Substitutions in a nanobody against bacterial thioredoxin TrxA

The target was bacterial thioredoxin TrxA: MVDYWAEWCGPCKMIAPVLDEVARDYQGKLKVCKLNIDENQDTPPKYGVRGIPTLMLFKDGNVEATKVGALSKSQLAAFLDANI

The starting nanobody, numbered sequentially along its chain, was: DVQLVESGGGSVQAGGSLRLSCAASGKIDSSTGYGWFRQAPGKEREGVAAGLWGVGGAYYADSVKGRFTVSLDNAENTVYLQMNSLKPEDTALYYCAAVLYTPGVYLEPEEYNYWGQGTQVTVSS

Predicted complex (target, then binder):
Amino acid sequence: MVDYWAEWCGPCKMIAPVLDEVARDYQGKLKVCKLNIDENQDTPPKYGVRGIPTLMLFKDGNVEATKVGALSKSQLAAFLDANI
Amino acid sequence: DVQLVESGGGSVQAGGSLRLSCAASGKIDSSTGYGWFRQAPGKEREGVAAGLWGVGGAYYADSVKGRFTVSLDNAENTVYLQMNSLKPEDTALYYCAAVLYTPGVYLEPEEYNYWGQGTQVTVSS
Repeated sequence: MVDYWAEWCGPCKMIAPVLDEVARDYQGKLKVCKLNIDENQDTPPKYGVRGIPTLMLFKDGNVEATKVGALSKSQLAAFLDANI
Repeated sequence: DVQLVESGGGSVQAGGSLRLSCAASGKIDSSTGYGWFRQAPGKEREGVAAGLWGVGGAYYADSVKGRFTVSLDNAENTVYLQMNSLKPEDTALYYCAAVLYTPGVYLEPEEYNYWGQGTQVTVSS
């Protein structure tokens, strides 16, 4: 799962602890990666990213699901359980 | 409530520059999102640039990246859109939007609750 974020994005930073918890809880099932949109400007448009924070689930190199906006841990867990 | 007033639109030849302004009144803080949008005739409204009030940095649509730049005047509660290297394809009614119900920065018009009246930008070849 890729987290699209920027240093200036307060809401993106608010979900960082939630992502850290999920990365531990889903160890072996899910890899959580972060993409800084200021350092990687070509990738977000390529995958149709239209805002931050955005969470994008990849399976076998393909986009499986996308969630826009900050989520609670329970919402994120529900999203992952539905798509893994 | 938030009120938004756009200005700075006009006619310019291709390769020219314009700077749009969006002055906000009401309660604005760094958790409030803003967006620049545009709508060409016969097309749907599309996101151009978005950020947070009072915070440097913005997310740009790919079609304007490198040509358009957002800047801020926090003392005046104003965001600017500097448009350089203008093309006829940039011809549109440009809107400023503010206040997201979901925290974040978005180029989706459905996420915005407050809109200005629009300012026309016309680029001739």

All structures and binding effects described here were computed, and only experiments could confirm them.

The first design applied G57R+Y59S+G104R to the starting nanobody. In CDR2, Gly57 grazed target Trp8, while Tyr59 lay against target Ile37, Pro44, Arg50 and Gly51 and hydrogen-bonded to the Val49 backbone. Gly104 in CDR3 lightly touched target Pro11, Ile52 and Pro53. The predicted effect was strongly negative, and no reliable binding pose emerged. Losing the aromatic ring or crowding arginines into glycine positions could each have been responsible.

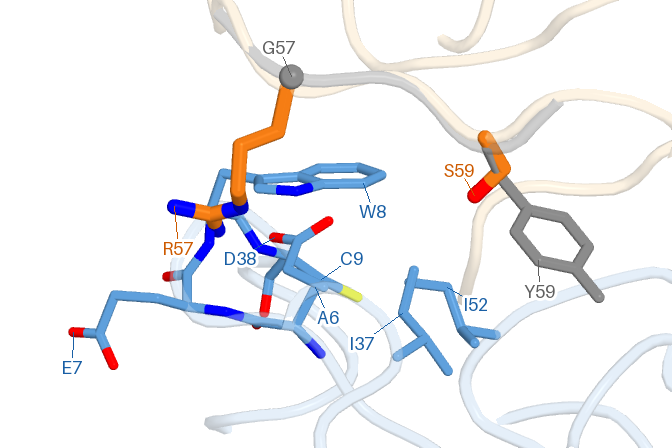
Y59S and G57R are overlaid on the earlier pose near target Trp8, Ile37 and Ile52, with old side chains gray, new ones orange and target residues blue. Throughout, dashed lines are the polar contacts of just the one model drawn; only those that persist from model to model count as bonds in the text.

Again from the starting sequence, A50S+G51I+G104S changed two CDR2 residues that brushed target Trp8, along with the glycine near target Pro11, Ile52 and Pro53. The design was far inferior by the score and could not be placed with confidence. Each new side chain was larger, so a lack of room was a plausible cause.

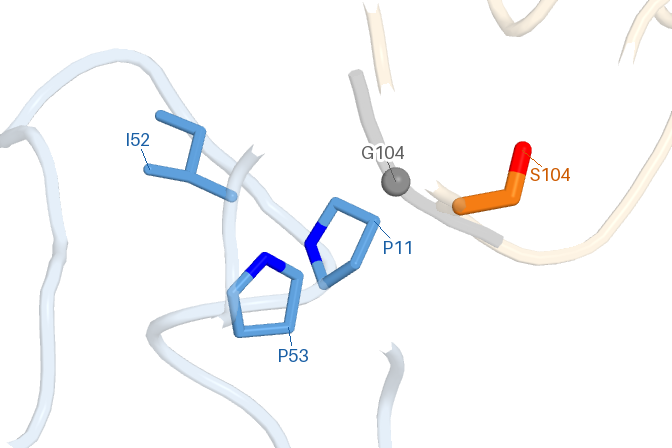
G104S is overlaid on the earlier pose beside target Pro11, Ile52 and Pro53.

P103F+V105H+L107E altered CDR3, where Pro103 rested on target Pro11. Val105 touched target Trp8 and paired its backbone with target Ile52, and Leu107 held target Arg50 through packing and backbone hydrogen bonds. The combination was computed to be unfavorable. Its pose was uncertain, but polar replacements for valine and leucine may have unsettled the stretch that followed the target's backbone.

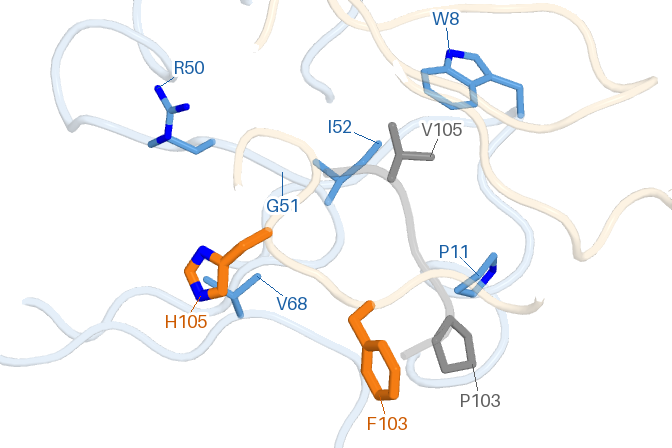
P103F and V105H are shown on the earlier pose with target Trp8, Pro11 and Ile52.

In A58F+T102I, the original Ala58 of CDR2 just reached target Trp8, and Thr102 of CDR3 had no lasting contact. This pair was predicted to be deleterious, leaving the binding mode unresolved. Phenylalanine may have been too bulky, though such sparse contacts explained little.

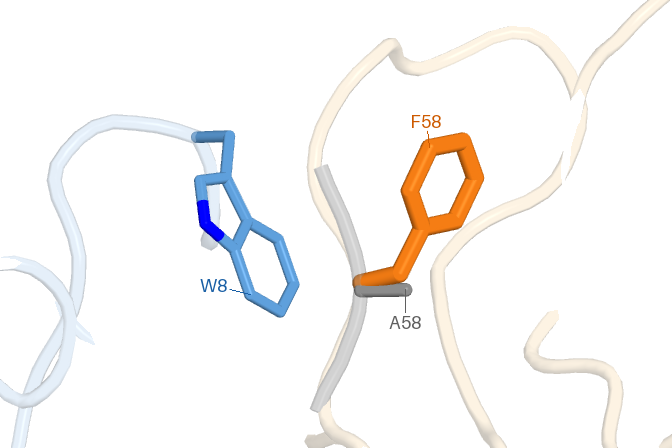
A58F is shown beside target Trp8.

L52M+G57P replaced CDR2 residues Leu52, which skimmed target Trp8, Cys9, Gly10 and Pro11, and Gly57, also near target Trp8. By the score, it was inferior to the starting nanobody. No dependable pose was found. Proline restricts the backbone far more than glycine and may have distorted the loop, although methionine could have contributed.

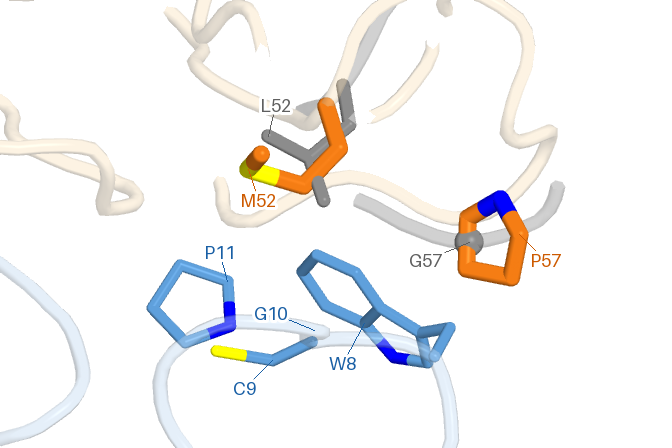
L52M and G57P appear next to target Trp8, Cys9, Gly10 and Pro11.

G104D+E108Y changed the glycine near target Pro11, Ile52 and Pro53 together with CDR3 residue Glu108, which formed a salt bridge with target Arg50. It was computed to be highly unfavorable, with no convincing pose. Tyrosine could not preserve the charge pair, and aspartate probably brought a charge into a tight, nonpolar spot.

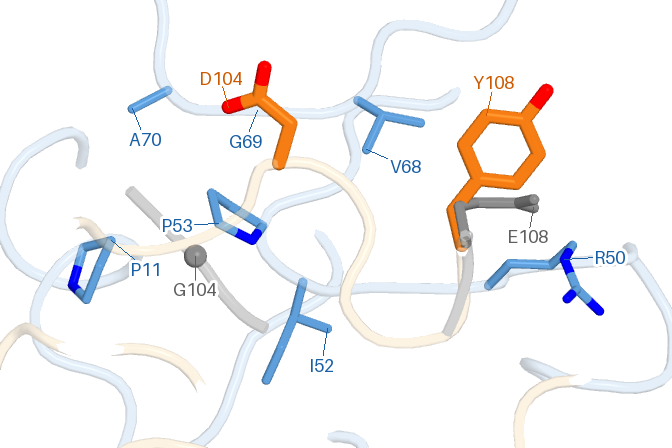
G104D and E108Y are laid onto the earlier pose with target Pro11, Arg50, Ile52 and Pro53.

G104R+V105P substituted the same glycine and its neighbor Val105, which contacted target Trp8 and the backbone of target Ile52. The design was predicted to be severely deleterious, and its placement was unreliable. Arginine may have crowded the site, while proline, which has no amide hydrogen, could have disrupted backbone pairing.

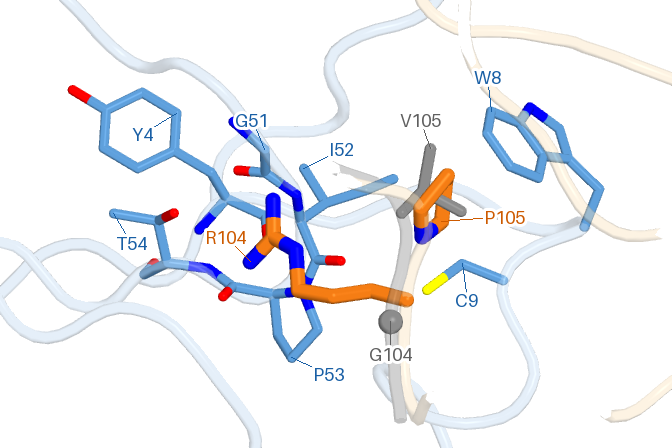
G104R and V105P are superimposed on the earlier pose near target Trp8, Ile52 and Pro53.

T102I+V105I put isoleucine in place of Thr102, which had no steady partner, and Val105, which met target Trp8 and Ile52. The predicted effect was negative, and the pose remained uncertain. Position 105 may have had little room for an extra carbon, but T102I had also appeared in an earlier unfavorable design.

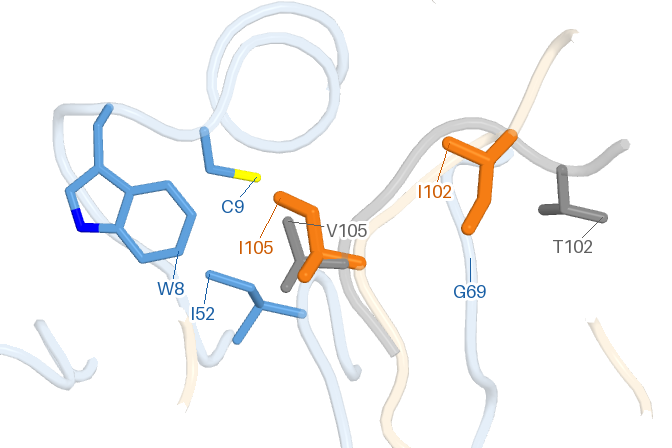
V105I and T102I are shown with target Trp8, Cys9, Ile52 and Gly69.

T102D+E108L again replaced the noncontacting Thr102, this time with Glu108, the charged partner of target Arg50. The result was inferior by the score and lacked a trustworthy pose. Loss of the salt bridge, shared with the E108Y design, was the simplest inference.

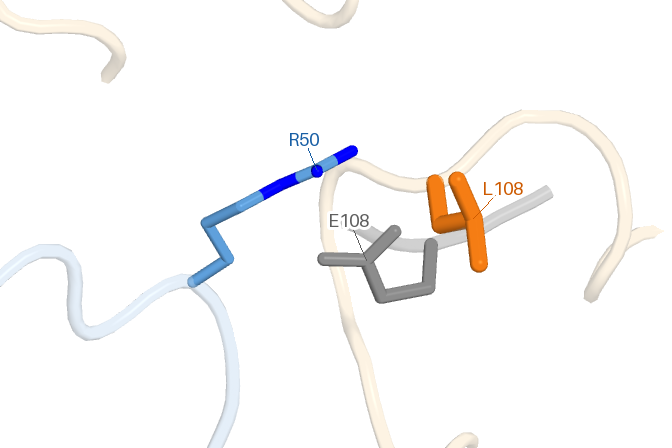
E108L is shown beside target Arg50.

A58M+G104N enlarged two lightly contacting residues, Ala58 near target Trp8 and Gly104 near target Pro11, Ile52 and Pro53. This was computed to be very unfavorable, and the complex could not be modelled confidently. Another large drop involving Gly104 suggested that its slight contact reflected a space too narrow for a side chain.

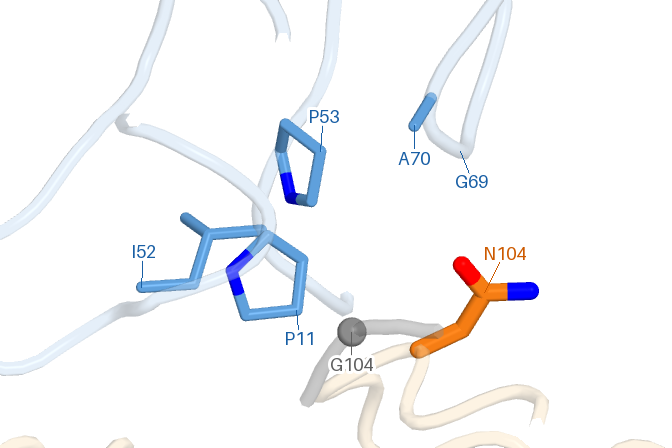
G104N is overlaid on the earlier pose among target Pro11, Ile52 and Pro53.

Y59G+V105I removed the tyrosine that spanned target Ile37, Pro44 and Val49 through Gly51, and lengthened the valine at target Trp8 and Ile52. It was predicted to be deleterious, so the starting nanobody remained the running best. No pose was reliable, but glycine could supply neither the ring's packing nor its hydroxyl, a likely cost.

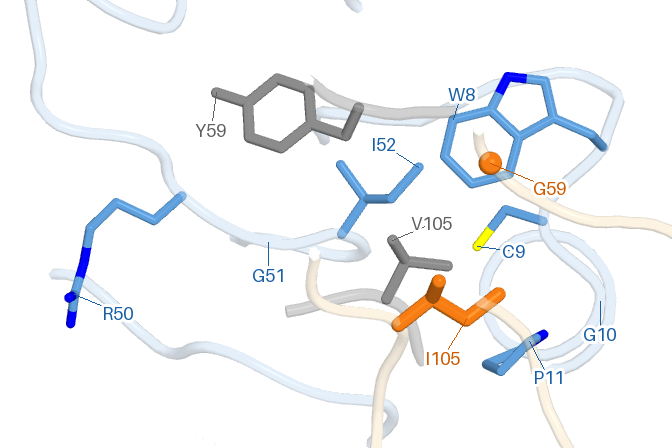
V105I and Y59G appear with target Trp8, Arg50, Gly51 and Ile52.

L52F+P103F introduced phenylalanine at Leu52, which skimmed target Trp8 through Pro11, and at Pro103, which rested on target Pro11. The design was superior by the score and became the running best. Phe52 packed against target Trp8, Cys9 and Pro11, while Phe103 lay against target Ala70. The broad ring at 52 probably filled space that leucine had left open, although the two substitutions were not tested separately.

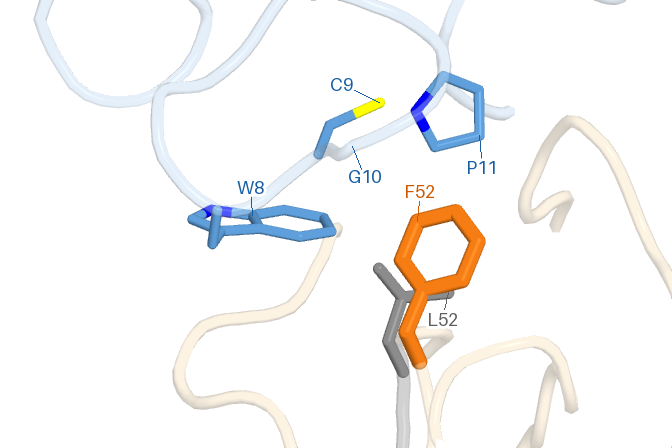
L52F is shown with target Trp8, Cys9, Gly10 and Pro11.

On that background, F52E+Y106K exchanged two aromatic residues for charged ones. Phe52 covered target Trp8, Cys9 and Pro11. Tyr106 of CDR3 sat against target Gly51, Ile52, Pro53 and Val68 and hydrogen-bonded to the Pro53 and Gly69 backbones. The predicted effect was sharply negative, with no credible pose. These largely nonpolar patches probably offered little compensation for stripping water from charged groups.

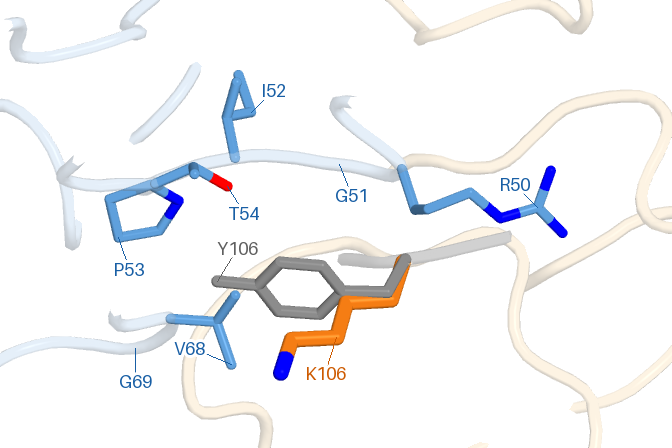
Y106K is laid onto the earlier pose near target Ile52, Pro53, Val68 and Gly69.

Y34W+A50V+F103L involved all three loops. Tyr34 of CDR1 had no stable contact, Ala50 brushed target Trp8, and Phe103 lay on target Ala70. The set was predicted to be beneficial and was carried forward alongside Phe52. Leu103 kept the packing and added a backbone-to-backbone hydrogen bond with target Ala70, and nanobody Tyr59 gained contact with target Trp8. Trp34 still had no steady partner, and Val50 only grazed target Trp8. The new hydrogen bond may have helped, as may subtle reshaping of the loops.

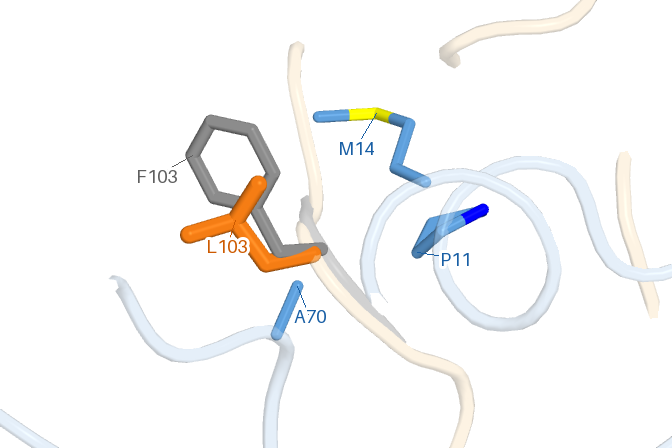
F103L is shown with target Pro11, Met14 and Ala70.

G57D+L103V replaced Gly57, at the edge of target Trp8, and Leu103, the partner of target Ala70. It was computed to be unfavorable and was not kept. Asp57 pressed against target Trp8, and Val103 retained the backbone bond while touching target Gly69 and Ala70. Nanobody Val105 lost its packing with target Trp8. The contacts gave no clear explanation, though a carboxylate against an indole ring, or a beta-branched side chain at 103, might have been costly.

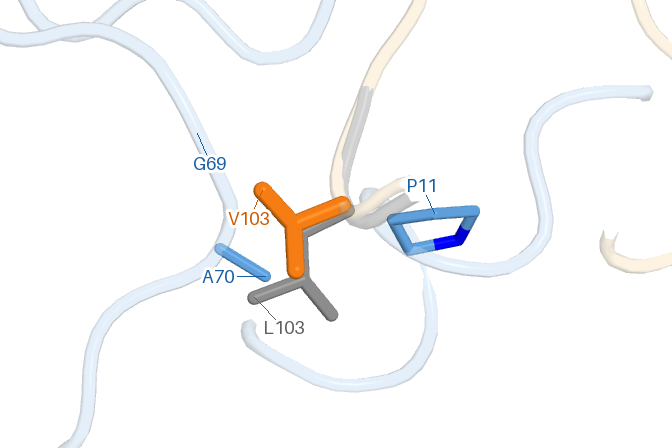
L103V appears beside target Pro11, Gly69 and Ala70.

V55I+L107F enlarged Val55 of CDR2, which leaned on target Trp8, and Leu107, which lay along target Arg50. The change was predicted to be about neutral, and the running best stood. Both new residues kept the old contacts, including the hydrogen bonds from the backbone at 107. Elsewhere, framework Lys65 gained a salt bridge with target Asp42, and nanobody Val105 lost contact with target Trp8. Both positions seemed to tolerate a larger hydrophobic group.

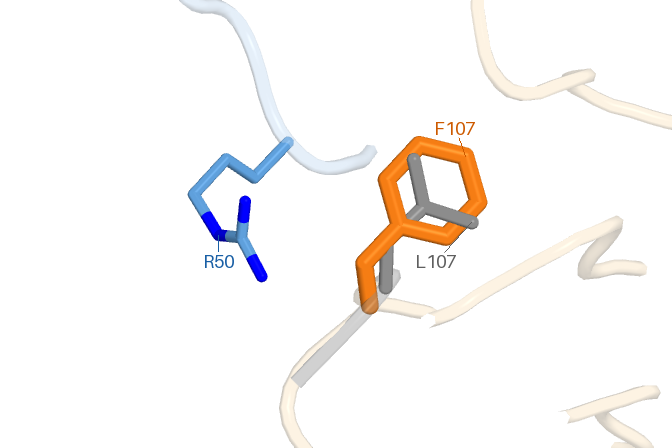
L107F is shown next to target Arg50.

L100K+Y101N changed two CDR3 residues that made no persistent contact with the target. The predicted effect was positive, making this the running best. Neither Lys100 nor Asn101 found a steady partner, and nanobody Val105 lost its packing with target Trp8, so the contacts did not explain the gain. The more polar residues may have suited solvent exposure or altered the loop's shape.

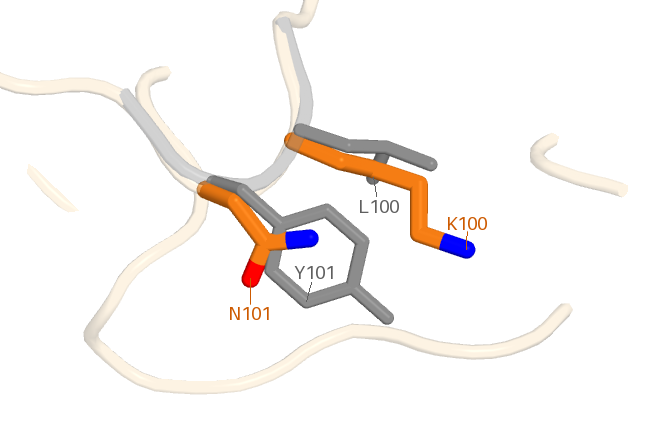
L100K and Y101N are shown with no target residue close enough to draw.

G104L+Y106W enlarged Gly104, beside target Pro11, Ile52 and Pro53, and Tyr106, which packed from target Gly51 through Pro53 and against Val68 while hydrogen-bonding to the target backbone. This design was far inferior by the score and was set aside. Leu104 touched target Val68, and Trp106 met target Arg50, Gly51 and Val68, but the hydrogen bonds to target Pro53 and Gly69 were gone. Nanobody Val105 regained contact with target Trp8. The added bulk probably displaced the loop, and tryptophan lacked tyrosine's hydroxyl.

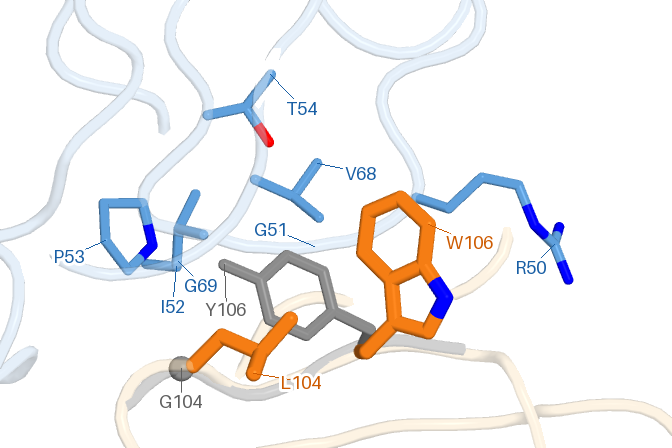
Y106W and G104L appear among target Arg50, Gly51, Pro53, Val68 and Gly69.

The best design overall carried Y34W+A50V+L52F+L100K+Y101N+P103L. It was far superior to the start by the score and had a confidently predicted interface. Its sequence was: DVQLVESGGGSVQAGGSLRLSCAASGKIDSSTGWGWFRQAPGKEREGVAVGFWGVGGAYYADSVKGRFTVSLDNAENTVYLQMNSLKPEDTALYYCAAVKNTLGVYLEPEEYNYWGQGTQVTVSS

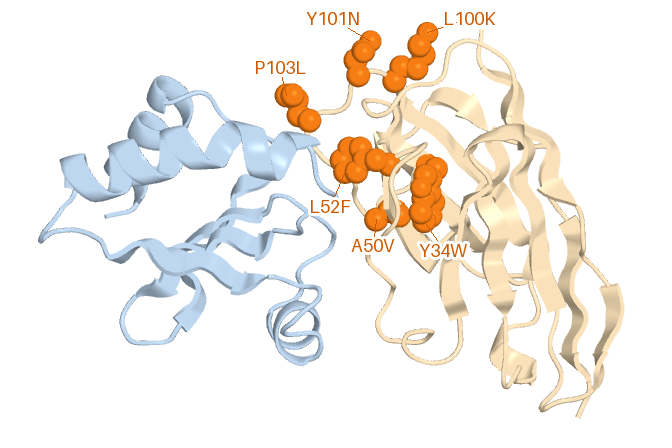
The final complex shows the target in pale blue and the nanobody in pale orange, with side chains that differ from the start as orange spheres.

The predictions favored a binder that covered TrxA's nonpolar patches and hydrogen-bonded to its exposed backbone, though every preference was inferred from combined substitutions. In CDR2, that meant phenylalanine at 52 against target Trp8, Cys9 and Pro11, valine or isoleucine at 55 against target Trp8, and tyrosine at 59 reaching the backbone of target Val49. Framework Asp62 and Lys65 added contacts with target Pro45 and Gln41, respectively.

In CDR3, the favored residues were leucine at 103, valine at 105 and leucine or phenylalanine at 107, whose backbones paired with target Ala70, Ile52 and Arg50, respectively. Tyrosine at 106 supplied both packing and hydrogen bonds, glutamate at 108 matched the charge of target Arg50, and polar residues suited the noncontacting positions 100 and 101. The predictions argued against charges at nanobody positions 52 and 106, shrinking Tyr59, neutralizing Glu108 and replacing Gly57. Above all, they favored keeping glycine at 104, where every replacement tried came with a large predicted loss.